User: The target is the bacterial addiction module toxin RelE: MRIISKRTLVDFWLVHAAAQRPLDEWFRFVRRAEWENSQDIKRDFASASFLGDNRVVFNIGGNKFRLIVWVNYAAQAVYIKFIGTHAEYDKIDVEKI
The starting binder is an antibody Fv: VH: EVQLVESGGGLVQPGGSLRLSCAASGFTLDDYDMSWVRQAPGKGLEWVATISDDGDTTYYLDSVKGRFTISRDSSKNTLYLQMNSLRAEDTAVYYCAPDLWGDDDYWGQGTLVTVSS VL: DIQMTQSPSSLSASVGDRVTITCKASQNINGWLAWYQQKPGKAPKTLIYLANILQTGVPSRFSGSGSGTDFTLTISSLQPEDFATYFCLQAYNYLYTFGQGTKVEIK

The predicted pose of the binder on its target:
Amino acid sequence: MRIISKRTLVDFWLVHAAAQRPLDEWFRFVRRAEWENSQDIKRDFASASFLGDNRVVFNIGGNKFRLIVWVNYAAQAVYIKFIGTHAEYDKIDVEKI
Amino acid sequence: EVQLVESGGGLVQPGGSLRLSCAASGFTLDDYDMSWVRQAPGKGLEWVATISDDGDTTYYLDSVKGRFTISRDSSKNTLYLQMNSLRAEDTAVYYCAPDLWGDDDYWGQGTLVTVSS
Amino acid sequence: DIQMTQSPSSLSASVGDRVTITCKASQNINGWLAWYQQKPGKAPKTLIYLANILQTGVPSRFSGSGSGTDFTLTISSLQPEDFATYFCLQAYNYLYTFGQGTKVEIK
């Protein structure tokens, strides 16, 4: 999958150093993944949650960080919509993401 | 700060060789598909070669295949283009850039290669 | 190889004009098209990626449209700083192909 954008992840882990290793691992795995549906994602990331409209929530670094993406299966692309701490995630309206 | 610095260009005779370098700072090259793009004087942009982020796959423009080799050294965070059997049509400014398909808009200043007898 | 046919090769326009540049791909590229701006003596700068997504820091007068094989870059109100050469790039596969470029001259 092509990921848009890695800069969003880098900018986050420059502020939250504990996120760097787990986000880098997620990024490298997803770059090589060929997801065709949500079942492929769930197989690779069992703790992933699905918000509808091809939006997916990943738990990063255990439960420390939440990553929300939009997946375009036809283009084989993943769009980063949100990256934050668990506390920051609890404050956002996921329906507006 | 993200920075890319190309070097190793110069004047070379036809049939000669050069090795271009692209030193990266502020990011890890191995996180990106890295490409070389060239531009002949007064001409358009032409993609030359790409190495995948894991280093397992390389891609080349047909006219350079077998003559040019893209590689990287992770310990030096540096991308290379080995250019052999150089021809006059290889005369260009050579840029390196990450992920041409994405939003990572980092380009170096370029290094000039002149192939002339 | 995917061929990219860009037109026109050059144009002249006045400040405030609407400018349109087109690229045609030899096959469907699933929206994997980028637009670049290049000023003399400078490296290219990304304006638009994935056909219609504006790069950070690019003015809203730039827009991209199209799908399949036919793509358009529009500058809604040309400014003096928009004097440059514009290139499309197909990024559908890793054998990237640039269009030939469009030189925009301001009267």
Where do they meet?

Reply: The site on RelE combines basic residues, including Arg2, Lys6, Arg7, Arg28, Arg31 and Arg32, with hydrophobic strand residues such as Ile3, Ile4, Ala77 and Tyr79. Numbering is sequential along each chain, not by an antibody scheme. All structures and binding outcomes here are predictions, with no experiments behind them.

User: Heavy-chain Asp53 and Asp99 form salt bridges with target Arg31, and light-chain Tyr49 rests against target Ile4. What would you expect from heavy-chain D53S + D99L + light-chain Y49V?

Reply: Expect much weaker binding, likely. No reliable pose emerges. Removing two negative charges beside target Arg31 is a plausible cause, but this design cannot separate the three mutations.

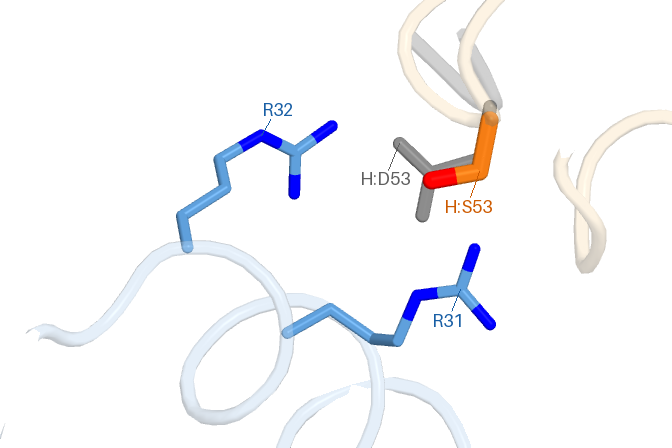
Heavy-chain D53S is overlaid on the parent pose near target Arg31 and Arg32, with the old side chain gray, the new one orange and target residues blue. Here and below, any dashes link polar atoms that lie close in one sampled model; the discussion ignores those that don't recur across predictions.

User: Label light-chain Y49V alone, replacing that tyrosine on target Ile4, as gain, loss or neutral.

Reply: A predicted gain, and this becomes the parent sequence. Valine keeps the Ile4 contact. Light-chain Ile53 now meets target Tyr79, and heavy-chain Asp31 and Asp104 add hydrogen bonds to target Arg31 and Arg7, respectively. A compact residue at this framework position may let neighboring loops settle closer.

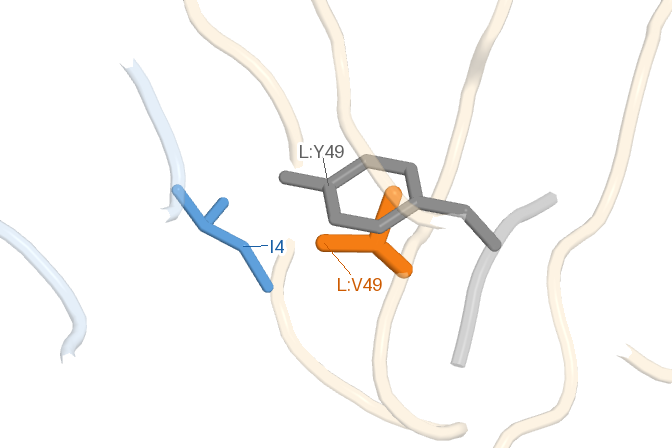
Light-chain Y49V is shown beside target Ile4.

User: Heavy-chain Asp33 makes a salt bridge with target Arg31. What is the expected binding outcome of D33T?

Reply: Probably diminished binding. The design has no dependable placement on RelE. Threonine is neutral, so it presumably weakens the acidic cluster that holds Arg31.

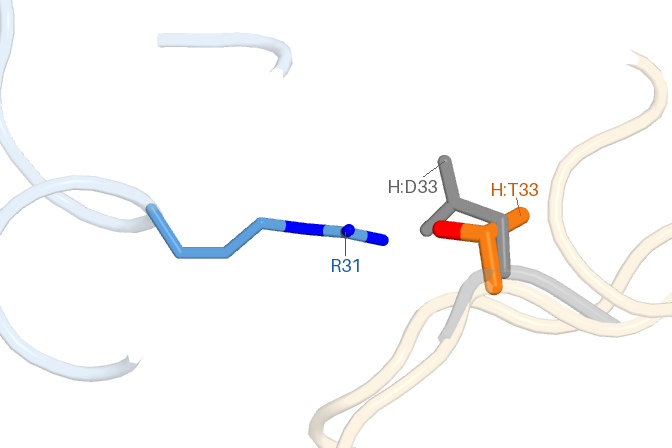
Heavy-chain D33T is overlaid on the parent pose beside target Arg31.

User: Heavy-chain Asp31 pairs with target Lys6 and Arg28 and touches Phe27, but sits near the like-charged Asp24. Does D31Q leave binding intact?

Reply: No, it is predicted to impair binding. Glutamine hydrogen-bonds to target Lys6 and Asp24, but both salt bridges disappear. They appear to be worth more than relief from the repulsion.

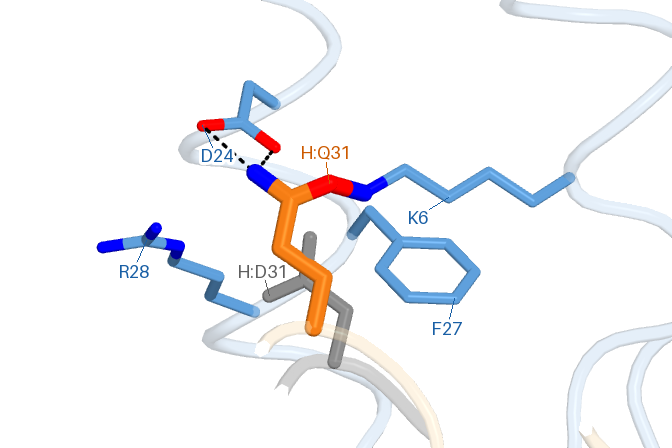
Heavy-chain D31Q is shown with target Lys6, Asp24, Phe27 and Arg28.

User: Heavy-chain Tyr106 lies against target Arg7. Which direction does binding move with Y106Q?

Reply: Nowhere; the prediction stays about flat, and the parent sequence stands. Glutamine finds no lasting contact, and heavy-chain Asp104 loses its hydrogen bond to the target Arg7 backbone. These interactions seem to contribute little here.

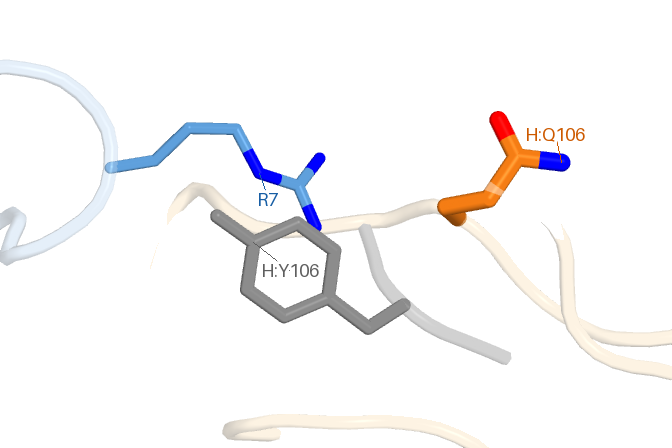
Heavy-chain Y106Q is shown beside target Arg7.

User: Heavy-chain Tyr32 contacts target Lys6. Light-chain Trp32 covers target Arg2, Ile4, Ala75 and Ala77 and hydrogen-bonds to the Ala75 backbone, while light-chain Asn93 grazes Arg2. Would heavy-chain Y32Q + light-chain W32K + N93R make the binder better?

Reply: Probably not; it looks far worse, with no convincing modelled complex. Losing two aromatic rings could be responsible, as could adding positive charges near target Arg2.

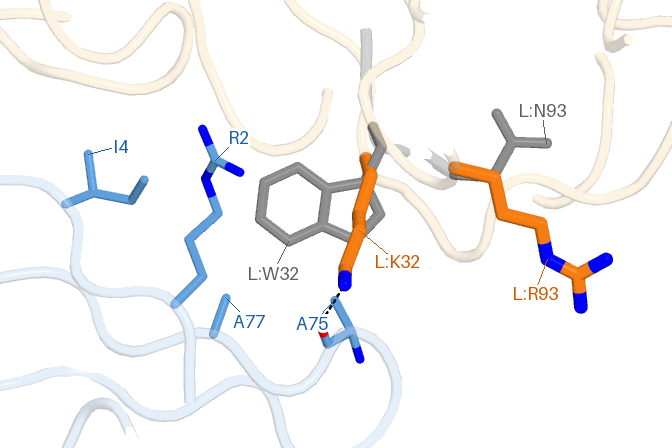
Light-chain W32K + N93R is shown with target Arg2, Ile4, Ala75 and Ala77.

User: What would you expect if heavy-chain Y32I alone replaces the ring against target Lys6?

Reply: Expect much weaker binding, likely. The pose is too uncertain to read contacts from. Isoleucine is hydrophobic, but it branches right next to the backbone, which may fit this part of CDR-H1 poorly.

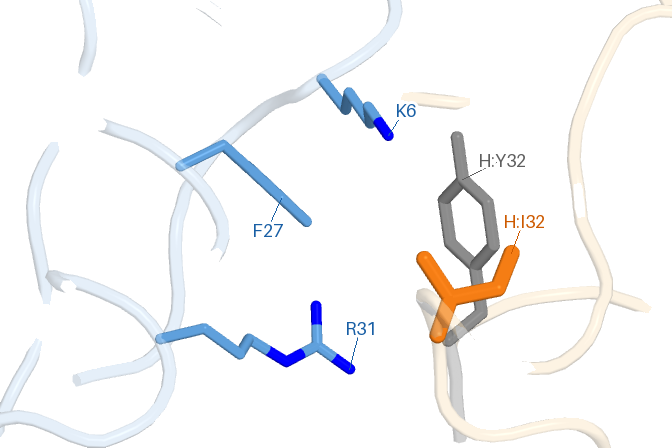
Heavy-chain Y32I is overlaid on the parent pose near target Lys6, Phe27 and Arg31.

User: Heavy-chain Tyr32 and Tyr106 contact target Lys6 and Arg7, respectively, and light-chain Tyr92 brushes target Arg2. Label heavy-chain Y32L + Y106W + light-chain Y92H as gain, loss or neutral.

Reply: A large predicted gain, and all three enter the parent sequence. Heavy-chain Leu32 nestles against target Lys6 and Phe27, and heavy-chain Trp106 spans target Lys6, Arg7 and Val10. Light-chain His92 stays peripheral. Heavy-chain Asp31 and Asp104 also gain packing against target Arg28 and Arg7, respectively.

Lysine and arginine have long hydrocarbon stems, so broader nonpolar contact along this helix plausibly helps, though no single mutation can take the credit.

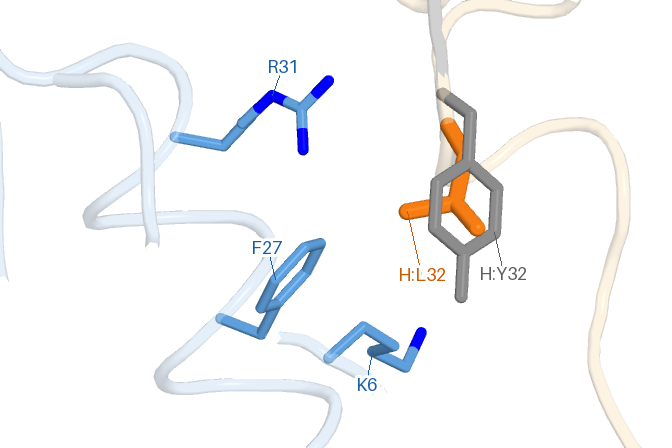
Heavy-chain Y32L is shown with target Lys6, Phe27 and Arg31.

User: Light-chain Val49 sits against target Ile4. What is the expected binding outcome of V49M?

Reply: Probably greatly diminished binding. Methionine hardly engages Ile4, and heavy-chain Asp104 and Trp106 lose contacts with target Lys6. Shape seems to matter beyond hydrophobicity, with a long, flexible chain standing in poorly for valine.

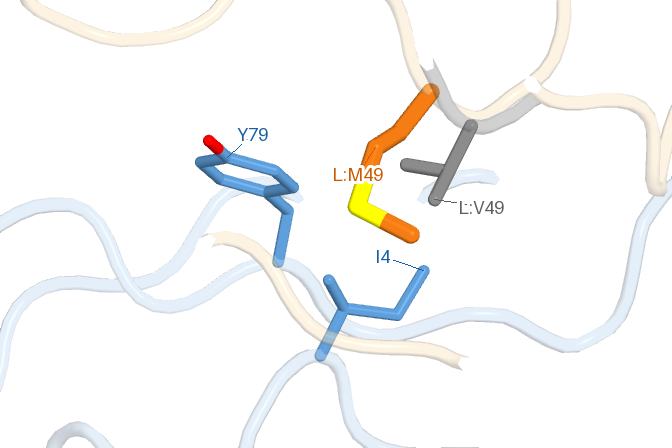
Light-chain V49M is shown with target Ile4 and Tyr79.

User: Light-chain Trp32 lies across target Arg2, Ile4, Ala75 and Ala77. Does W32M leave binding intact?

Reply: No, it severely impairs predicted binding. Methionine keeps the other partners but misses Ile4. The pose shifts, and heavy-chain Asp31 loses its salt bridge with target Lys6. The broad, rigid indole ring may help orient the whole Fv.

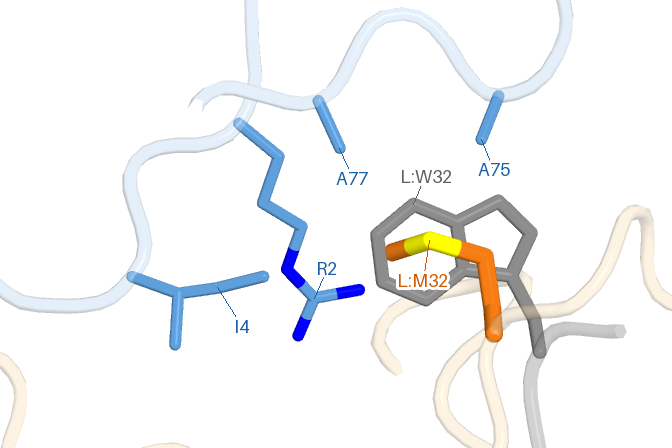
Light-chain W32M is shown with target Arg2, Ile4, Ala75 and Ala77.

User: In the parent sequence, heavy-chain Asp54 only skims target Arg32. Which direction does binding move with D54W?

Reply: Predicted binding stays roughly level, so the mutation is not kept. Tryptophan does lean on Arg32, but an added contact need not make a better interface.

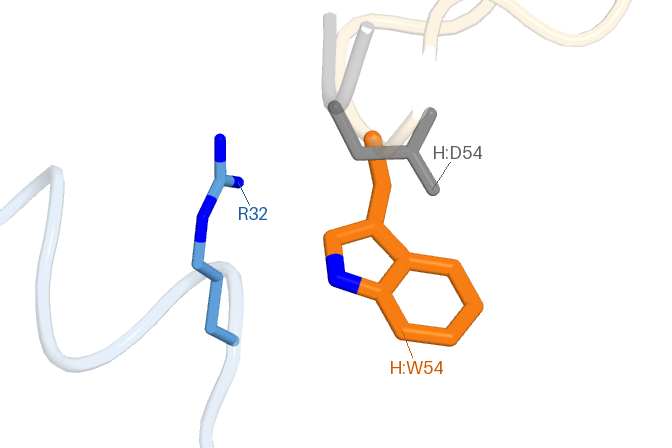
Heavy-chain D54W is shown beside target Arg32.

User: Heavy-chain Asp103 hydrogen-bonds to target Ser5. Would D103N make the binder better?

Reply: Probably, yes. The prediction improves, and this becomes the parent sequence. Yet asparagine has no stable target contact, heavy-chain Asp104 loses hydrogen bonds to the backbone of target Lys6 and Arg7, and light-chain Trp32 slips off target Ile4. The contacts do not explain the gain. One possibility is less charge crowding in the aspartate-rich CDR-H3.

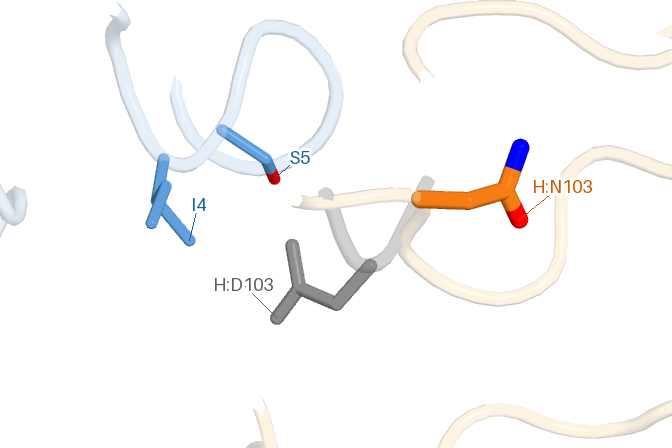
Heavy-chain D103N is shown with target Ile4 and Ser5.

User: Heavy-chain Leu32 contacts target Lys6 and Phe27, heavy-chain Asp53 pairs with target Arg31 and Arg32, and light-chain Tyr94 grazes target Arg2. What would you expect from heavy-chain L32P + D53Q + light-chain Y94D?

Reply: Expect far weaker binding, likely. The proline merely brushes target Arg31, the glutamine trades salt bridges for a hydrogen bond and packing with Arg31, and the new aspartate scarcely reaches Arg2. Lost packing and lost charge pairing may both contribute.

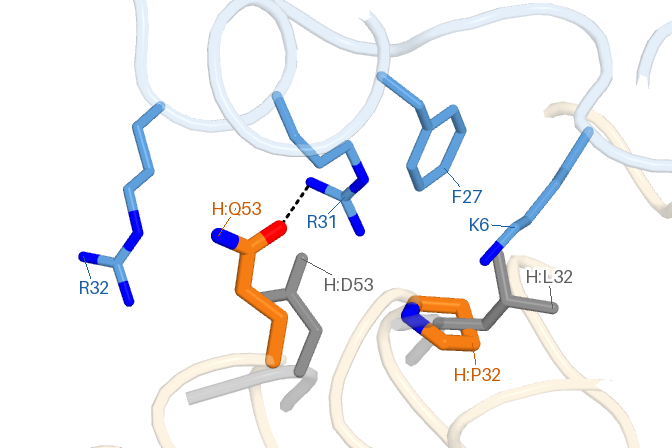
Heavy-chain L32P + D53Q is shown with target Lys6, Phe27, Arg31 and Arg32.

User: Heavy-chain Gly102 lightly touches target Ile4 and Ser5. Label G102I as gain, loss or neutral.

Reply: A large predicted loss. Isoleucine presses against both, and heavy-chain Asp105 gains a salt bridge with target Arg7. However, heavy-chain Trp101 leaves target Arg31, and light-chain Ile53 leaves target Trp70. Glycine's small size or backbone freedom may be needed to seat the loop.

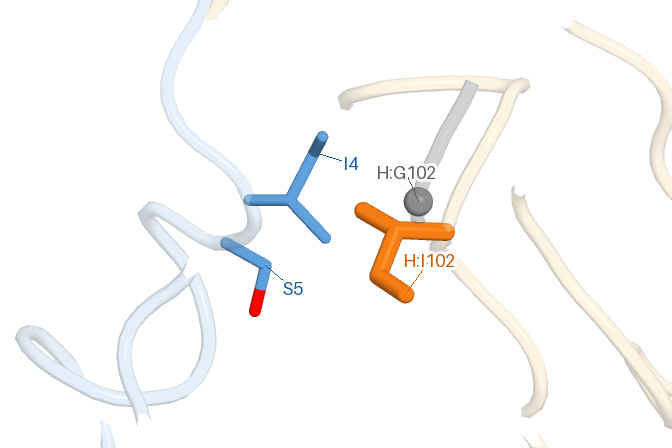
Heavy-chain G102I is shown near target Ile4 and Ser5, with the parent overlaid on the new pose.

User: Heavy-chain Trp101 contacts target Arg2, Ile3, Ile4 and Arg31. What is the expected binding outcome of W101L?

Reply: Probably sharply diminished binding. Leucine makes only a glancing contact with target Tyr79. The binder shifts, moving heavy-chain Asp31 out of its salt bridge with target Lys6 and onto Arg7. Leucine is likely too small to bridge strand and helix as tryptophan does.

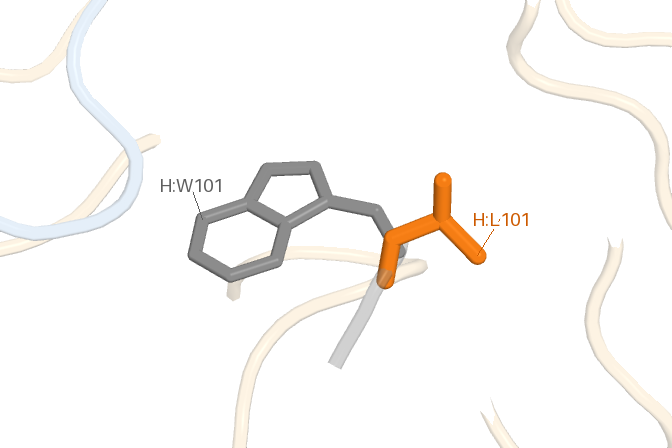
Heavy-chain W101L is shown with the parent overlaid on the new pose.

User: Light-chain Ala91 hydrogen-bonds through its backbone to target Arg2. Does A91S leave binding intact?

Reply: Yes, predicted binding is essentially untouched, and the parent sequence stays. Serine makes the same backbone bond, which probably explains why the small side-chain change matters so little.

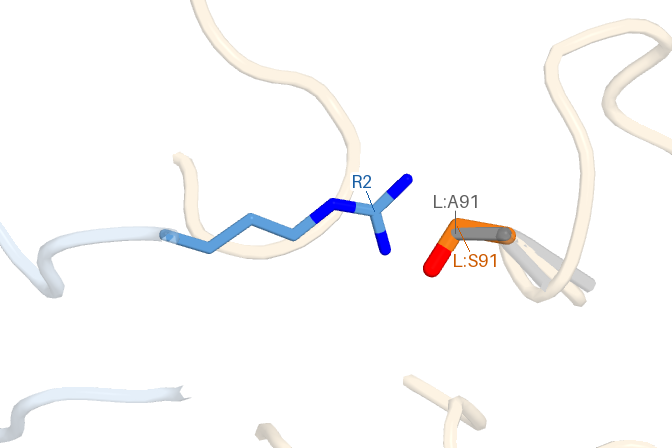
Light-chain A91S is shown beside target Arg2.

User: Light-chain Thr56 just reaches target Tyr79. Which direction does binding move with T56S?

Reply: Nowhere much in the prediction, so threonine stays. Serine's contact is equally faint, suggesting that the missing methyl group does little at the interface.

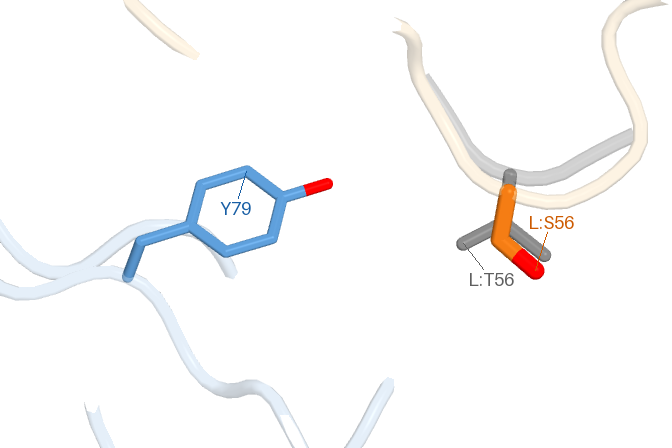
Light-chain T56S is shown beside target Tyr79.

User: Which design is best overall?

Reply: The one carrying heavy-chain Y32L + D103N + Y106W and light-chain Y49V + Y92H. Its interface is confidently modelled, and its predicted binding is far better than that of the starting binder.
Its sequence is: VH: EVQLVESGGGLVQPGGSLRLSCAASGFTLDDLDMSWVRQAPGKGLEWVATISDDGDTTYYLDSVKGRFTISRDSSKNTLYLQMNSLRAEDTAVYYCAPDLWGNDDWWGQGTLVTVSS VL: DIQMTQSPSSLSASVGDRVTITCKASQNINGWLAWYQQKPGKAPKTLIVLANILQTGVPSRFSGSGSGTDFTLTISSLQPEDFATYFCLQAHNYLYTFGQGTKVEIK

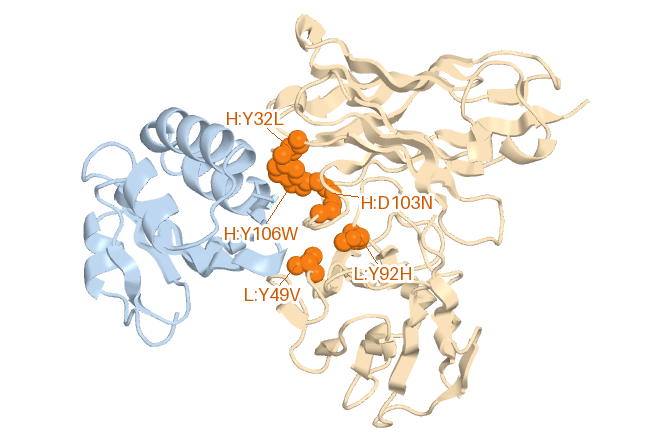
The whole final complex shows RelE in pale blue and the binder in pale orange, with side chains that differ from the start as orange spheres.

User: What does this target want from a binder?

Reply: The predictions favor acidic side chains facing the basic helices: heavy-chain Asp31 for target Lys6 and Arg28, and heavy-chain Asp33, Asp53 and Asp99 around target Arg31, although only Asp31 and Asp33 are tested singly. They also favor two broad aromatic anchors, heavy-chain Trp101 across target Arg2 to Ile4 and Arg31, and light-chain Trp32 over target Arg2, Ala75 and Ala77.

Around these, they prefer compact light-chain Val49 against target Ile4, glycine at heavy-chain 102 and neutral asparagine at heavy-chain 103. Heavy-chain Leu32 and Trp106 supply nonpolar packing around target Lys6, though their benefit is seen only together and alongside light-chain His92.

They argue against neutralizing the salt-bridging aspartates, shrinking either anchor, or placing isoleucine at heavy-chain 32 or 102 or methionine at light-chain 49. Heavy-chain 54 and light-chain 56 and 91 tolerate the mutations tried, with no predicted gain.